The target, Spo0A C-terminal domain-containing protein from Bacillota: MDKLEGLLFRFGIYRCQEGYDCILAAMELVEEDETLLKRLIGGLYPAAAARCGNTRTSVERNIRTSIAKAWDANPGYFSKIAHRSITQPPTAGDFLCMLHEYLREQKARK

The starting binder, an 82-residue miniprotein: LKFLESITPEQRAEARRRYERMVRRAERDGFNLGQKHAQAIEIIDDVLGDAAADELHREANREPSEEAVQQKIIETLERVVA

Computed backbone of the complex, before any changes:
């Protein structure tokens, strides 16, 4: 979680944004069970909503809003973290996948 | 911010060079506050390293609004290069 918070900071996603706690809750669950990345509507978002005190639709919306702000500030950082060309703002699901893969890479390169 | 006390002359010179380039690009391309602050984070991270960026993260993330966070980050880079 400490590495995730530092990564969100570098994306320009801050504690004052509604999406911050939503992303933390979602990524906590993904660390427990990464197959949730394949079951967003029926799995990950309802579970994250329960964990952070939001509704299922609010979780996706709040994450999407944070992504839009990060994209406006520095779209090139998405390509840097993904290690590939990202030419449009990712969906909330794709962003969470991107975070998960990056954090897994950081653990492996240690 | 403790890292401000330990900036080497070499780090300051590199940060200043990148800052000046960023300013020219921001004027040319019409950067907004969010875009400027993102550049400031990259400069601090790249030139001063992870520990300085993490310290800035913890300090700036105490601000009550997004605009205040962004302003704090930009002001911090300006102090680095002053």
């Amino acid at each position: 979680m400490d590495k995730l918070e530092g990564l969100l900071f570098r994306f320009g996603i801050y504690r004052c944004q509604e999406g911050y706690d939503c992303i933390l809750a979602a990524m906590e669950l993904v660390e427990e069970d990464e197959t949730l990345l394949k079951r967003l509507i029926g799995g990950l978002y309802p579970a994250a909503a329960a964990r952070c005190g939001n509704t299922r639709t609010s979780v996706e919306r709040n994450i999407r809003t944070s992504i839009a702000k990060a994209w406006d500030a520095n779209p090139g950082y998405f390509s840097k973290i993904a290690h590939r060309s990202i030419t449009q703002p990712p969906t909330a699901g794709d962003f969470l996948c991107m975070l998960h893969e990056y954090l897994r890479e950081q653990k492996a390169r240690k | 911010l403790k890292f401000l006390e330990s900036i080497t002359p070499e780090q300051r010179a590199e940060a200043r060079r990148r800052y000046e380039r960023m300013v020219r690009r921001a004027e040319r391309d019409g950067f907004n506050l969010g875009q400027k602050h993102a550049q400031a984070i990259e400069i601090i991270d790249d030139v001063l390293g992870d520990a300085a960026a993490d310290e800035l993260h913890r300090e700036a993330n105490r601000e009550p609004s997004e605009e205040a966070v962004q302003q704090k980050i930009i002001e911090t880079l300006e102090r680095v290069v002053a």

The site centred on target F9, R10 and Y14. The binder's third, fourth and fifth helices surrounded the two aromatic rings, while its D45, D50 and D54 formed salt bridges with R10. Further contacts reached target Q17, K69 and the stretch from D72 to N74.

All structures and binding changes here were computed by a model, and none was measured. Each mutant was built on the best design so far, called the reference. Residues belong to the binder unless marked as the target's.

## Mutant 1

D46→S/D54→E/A60→E was predicted to bind far worse than the starting design. E54 kept the salt bridge to target R10 but came near the like-charged target D2. Positions 46 and 60 lost their light contacts with target K80 and F9. A glutamate may be unwelcome beside the F9 ring, though the three effects could not be separated.

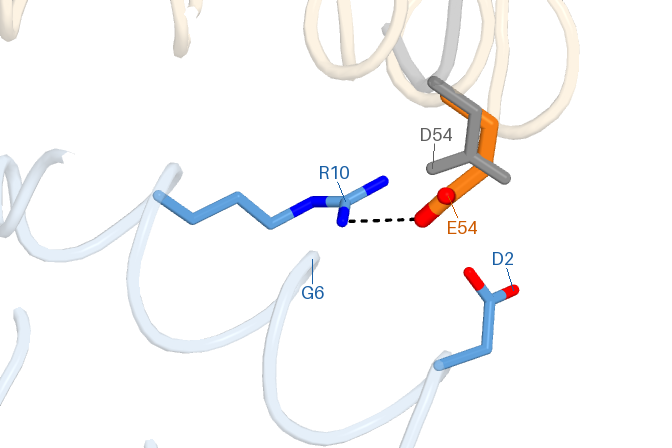
D54→E with target D2, G6 and R10, showing the old side chain in gray, the new one in orange and target residues in blue. Each close-up shows one of several predicted models, with close polar atoms joined by dashes; only those that persist from model to model count as bonds in the text.

## Mutant 2

With E42→N/D54→E/A60→L, computed binding went down. E54 again paired with target R10, and L60 settled against target F9. However, the shorter N42 gave up the hydrogen bond to target N74, and N61 lost its bond to the backbone of target R15. Those losses may have outweighed the added nonpolar contact.

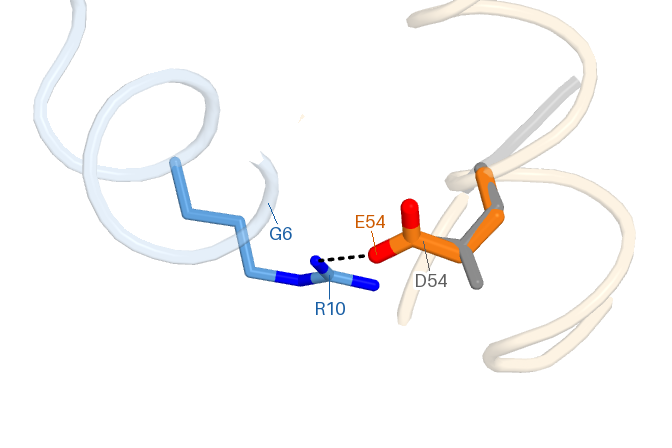
D54→E beside target G6 and R10.

## Mutant 3

D54→T scored below the reference. The salt bridge to target R10 disappeared, and threonine only grazed target D2. R58 paired with that aspartate, but E42 lost its hydrogen bond to target N74. A short side chain that branches near the backbone probably suited this helical position poorly.

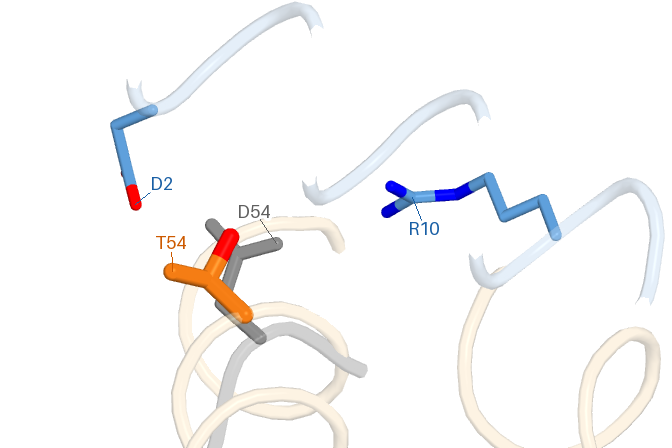
D54→T with target D2 and R10.

## Mutant 4

H37→L/A53→G/D54→Y was less likely to bind, by the model. Y54 spread across target D2, K3, G6 and R10 but supplied no salt bridge. L37 could not reproduce histidine's hydrogen bond to target Y14 and hardly met the ring. G53 lost a faint contact with target F9, and glycine also tends to weaken helices.

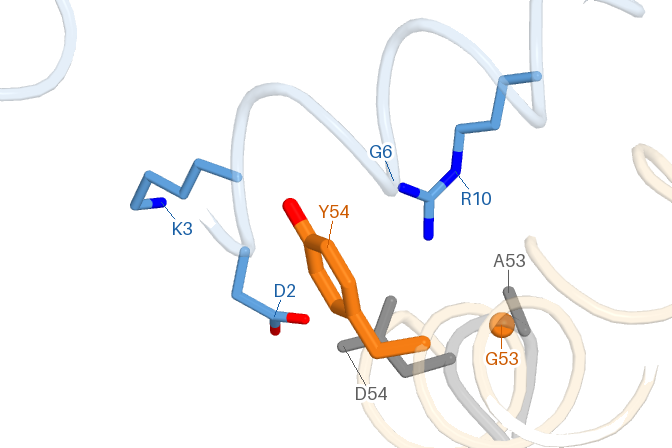
D54→Y and A53→G near target D2, K3, G6 and R10.

## Mutant 5

D54→E alone was predicted to bind better, and it became the reference. Both acids formed a salt bridge with target R10, so the contacts did not explain the gain. Glutamate's extra reach or greater preference for helices may have helped. The result suggested that mutants 1 and 2 had suffered from the accompanying replacements.

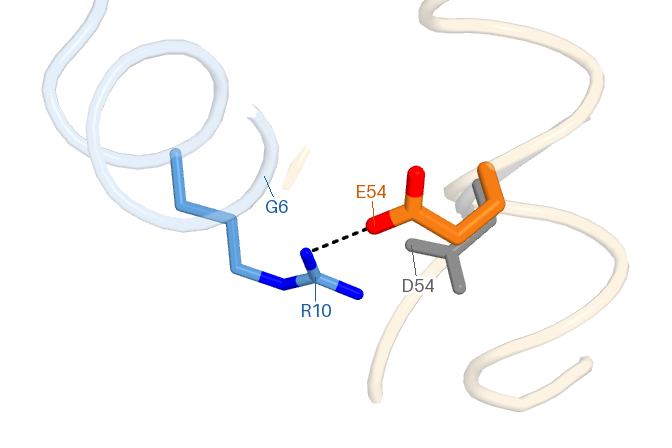
D54→E next to target G6 and R10.

## Mutant 6

Computed binding fell with H57→T. Histidine had rested against target E5 and F9, whereas threonine retained only F9. Elsewhere, I41 and D45 lost their packing with target R10, and E42 its hydrogen bond to target N74. Threonine's branched shape may have disturbed how the fourth helix sat.

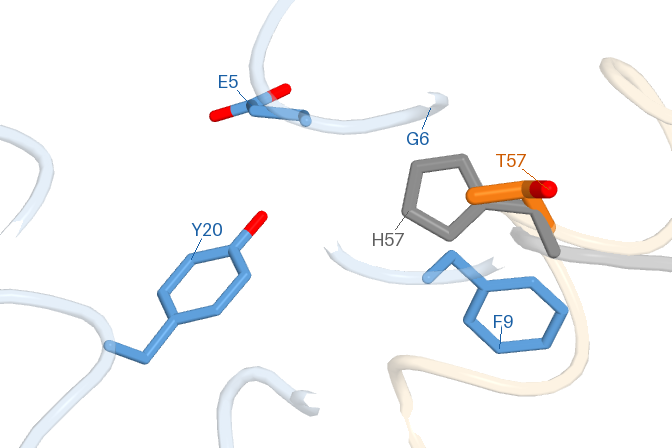
H57→T among target E5, G6, F9 and Y20.

## Mutant 7

L56→F/R62→K/E66→T scored below the reference. F56 met target F9 as leucine had, and neither residue at 62 engaged the target consistently. T66 kept the hydrogen bond to target Q17 and touched target Y14, but lacked the charge for a salt bridge with target K69. That loss was a plausible cause.

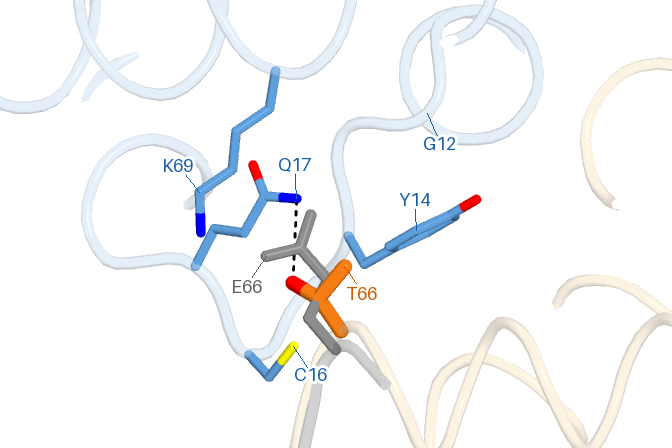
E66→T with target Y14, Q17 and K69.

## Mutant 8

The model rated H37→Y/D45→E/E54→D far less likely to bind. Y37 lost both the hydrogen bond and the packing with target Y14. The acids at 45 and 54 still paired with target R10, but D50 no longer did. The mutant also undid the earlier gain at 54, leaving several possible causes.

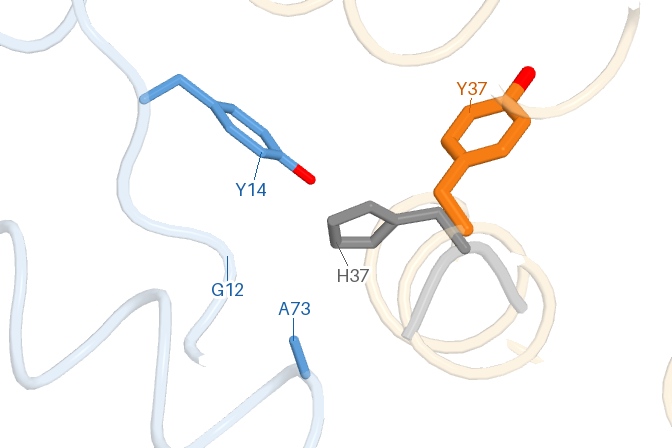
H37→Y near target G12, Y14 and A73.

## Mutant 9

L56→F left computed binding about the same, and the reference was kept. Either hydrophobic side chain could lie against target F9. New contacts from A38, H57 and A60 came with lost hydrogen bonds to target D72 and Y14, perhaps an even trade.

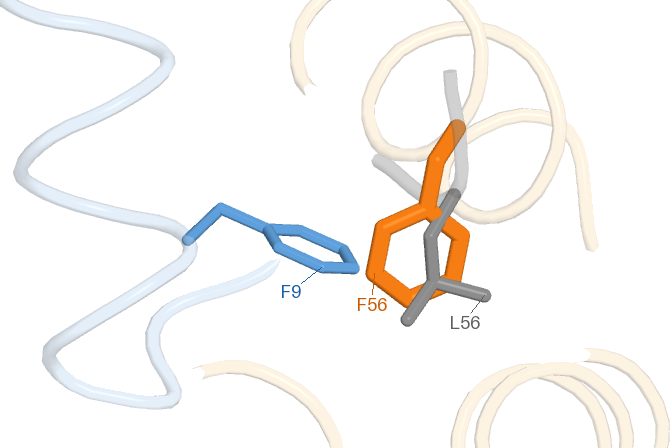
L56→F beside target F9.

## Mutant 10

E54→I was predicted to be very harmful. Glutamate had paired with target R10, while isoleucine found no lasting partner, and the E42 hydrogen bond to target N74 also went. Like threonine, isoleucine branches near the backbone, and it offered nothing polar to this charged patch.

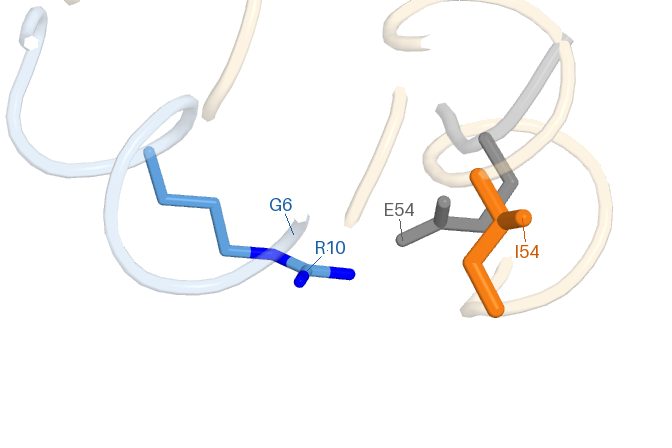
E54→I with target G6 and R10.

## Mutant 11

Computed binding dropped sharply with N32→Y/H57→K/E66→S. Y32 lost the hydrogen bond to target D72. K57 stayed against target F9 but brought a positive charge close to target R10. S66 preserved the hydrogen bond to target Q17 while giving up the salt bridge to target K69. Any of these could have contributed.

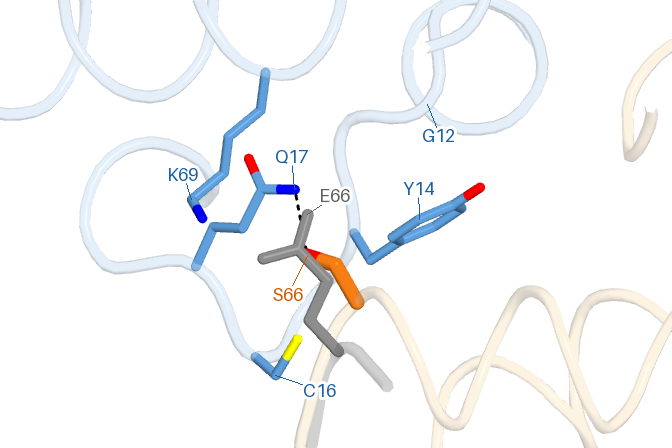
E66→S with target Y14, Q17 and K69.

## Mutant 12

R62→K was predicted to be harmless but brought no gain, so it was not kept. Both side chains were positive, and neither held on to the target. With L56→F also neutral alone, suspicion for mutant 7 fell on E66→T, although that replacement was never tested by itself.

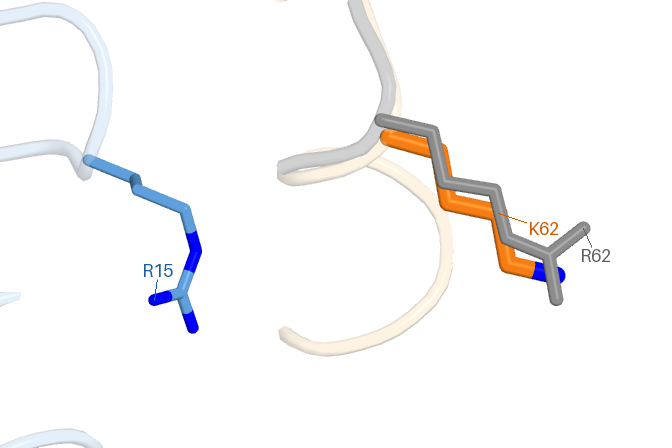
R62→K near target R15.

## Mutant 13

H57→A scored above the reference and took its place. Alanine kept the contact with target F9 and dropped the one with target E5. Threonine had done the same and fared worse, so those contacts could not explain the gain. Alanine's small, unbranched side chain favors helices and may have fitted more easily beside the ring.

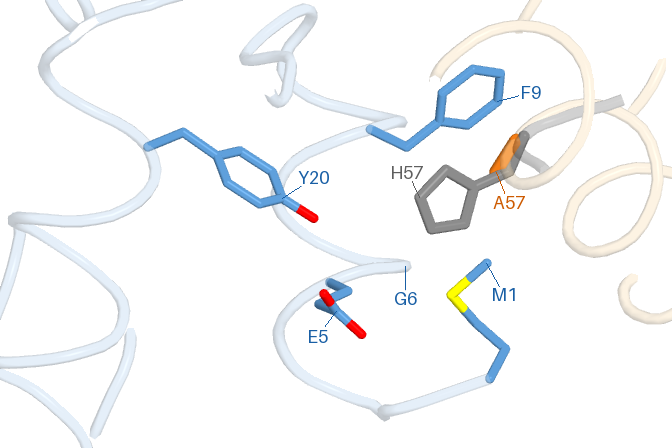
H57→A among target E5, G6 and F9.

## Mutant 14

I41→E/A57→V/V69→L was predicted to bind far worse. The model could not place this binder reliably, so its new contacts were unknown. In the reference, I41 had lain against target F9 and R10, A57 against F9, and V69 against target Y14. Putting a charge into that largely nonpolar cluster was one possible problem, and branching at 57 was another.

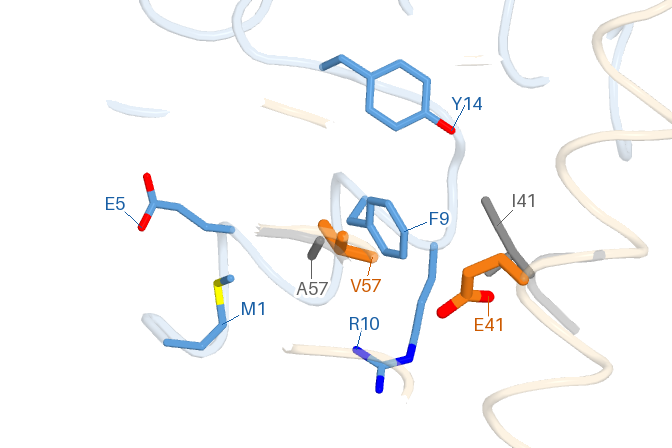
I41→E and A57→V, laid onto the reference's pose, with target F9, R10 and Y14.

## Mutant 15

D45→E sent computed binding far down. Glutamate kept both the packing and the salt bridge with target R10. However, I41 lost contact with that arginine, A38 left target A73, and N32 lost its hydrogen bond to target D72. The longer acid may have shifted the third helix. The same lengthening had been predicted to help at 54, so the preferred length depended on position.

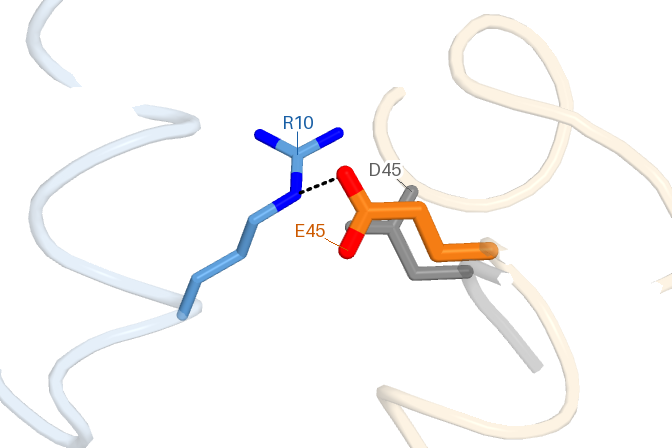
D45→E beside target R10.

## Mutant 16

E54→Q scored level with the reference, which stayed in place. In the A57 background, E54 had shown no persistent contact with the target, and glutamine merely brushed target D2, G6 and R10. Charge at 54 therefore seemed dispensable here, with a long polar side chain being enough.

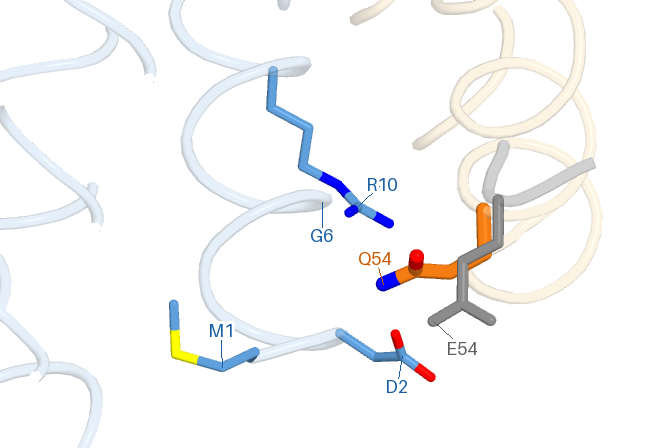
E54→Q with target D2, G6 and R10.

## Mutant 17

G34→A/H37→F/V69→I was predicted to bind better and became the reference. A34 firmed up glycine's slight contact with target A73. F37 traded the hydrogen bond to target Y14 for packing across target F9, G12 and Y14, and I69 reached F9 as well as Y14. Although L56 left F9 and E42 lost its bond to target N74, fuller nonpolar coverage probably paid off. No single replacement could be credited.

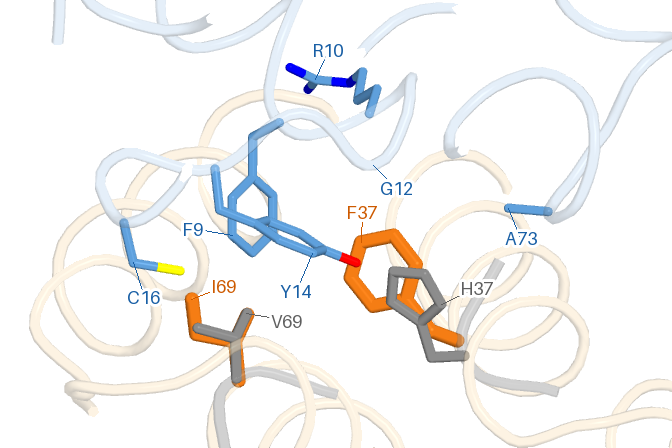
H37→F and V69→I around target F9, G12 and Y14.

## The resulting binder

The best design overall carried G34→A/H37→F/D54→E/H57→A/V69→I: LKFLESITPEQRAEARRRYERMVRRAERDGFNLAQKFAQAIEIIDDVLGDAAAEELAREANREPSEEAIQQKIIETLERVVA

It was predicted to bind far better than the starting design, and the model was confident in its interface.

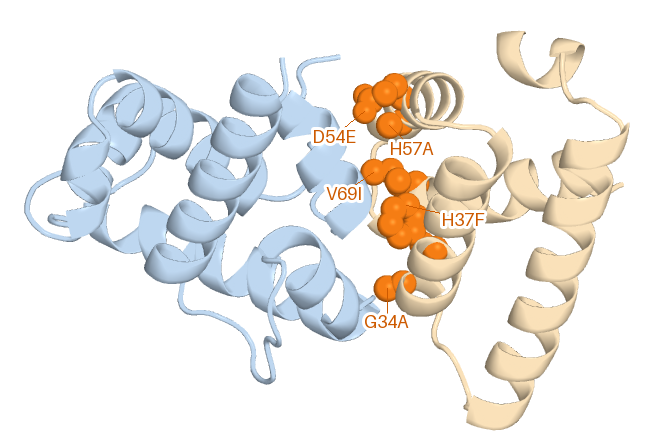
The final complex, with the target in pale blue, the binder in pale orange and side chains that differ from the start as orange spheres.

## What the predictions favor

The predictions favor nonpolar coverage of target F9 and Y14. In the final model, F37 and I69 touched both rings, while I41, A57, A60 and I73 gathered around F9. Alanine was the preferred residue at 57, and A34 and A38 lay against target A73.

Around target R10, they favor acids of the proper length: aspartate at 45, the original D50, and glutamate at 54, where glutamine was also tolerated. At the edges, the best design retained E66 for target K69, N32 for target D72 and N61 for the backbone of target R15. Positions 56 and 62 accepted conservative replacements.

The clearest things to avoid, by the model, are glutamate at 45, threonine or isoleucine at 54, and threonine at 57. Adding charges beside target F9 and removing the acid at 66 also look risky, though those replacements were only tested in combinations.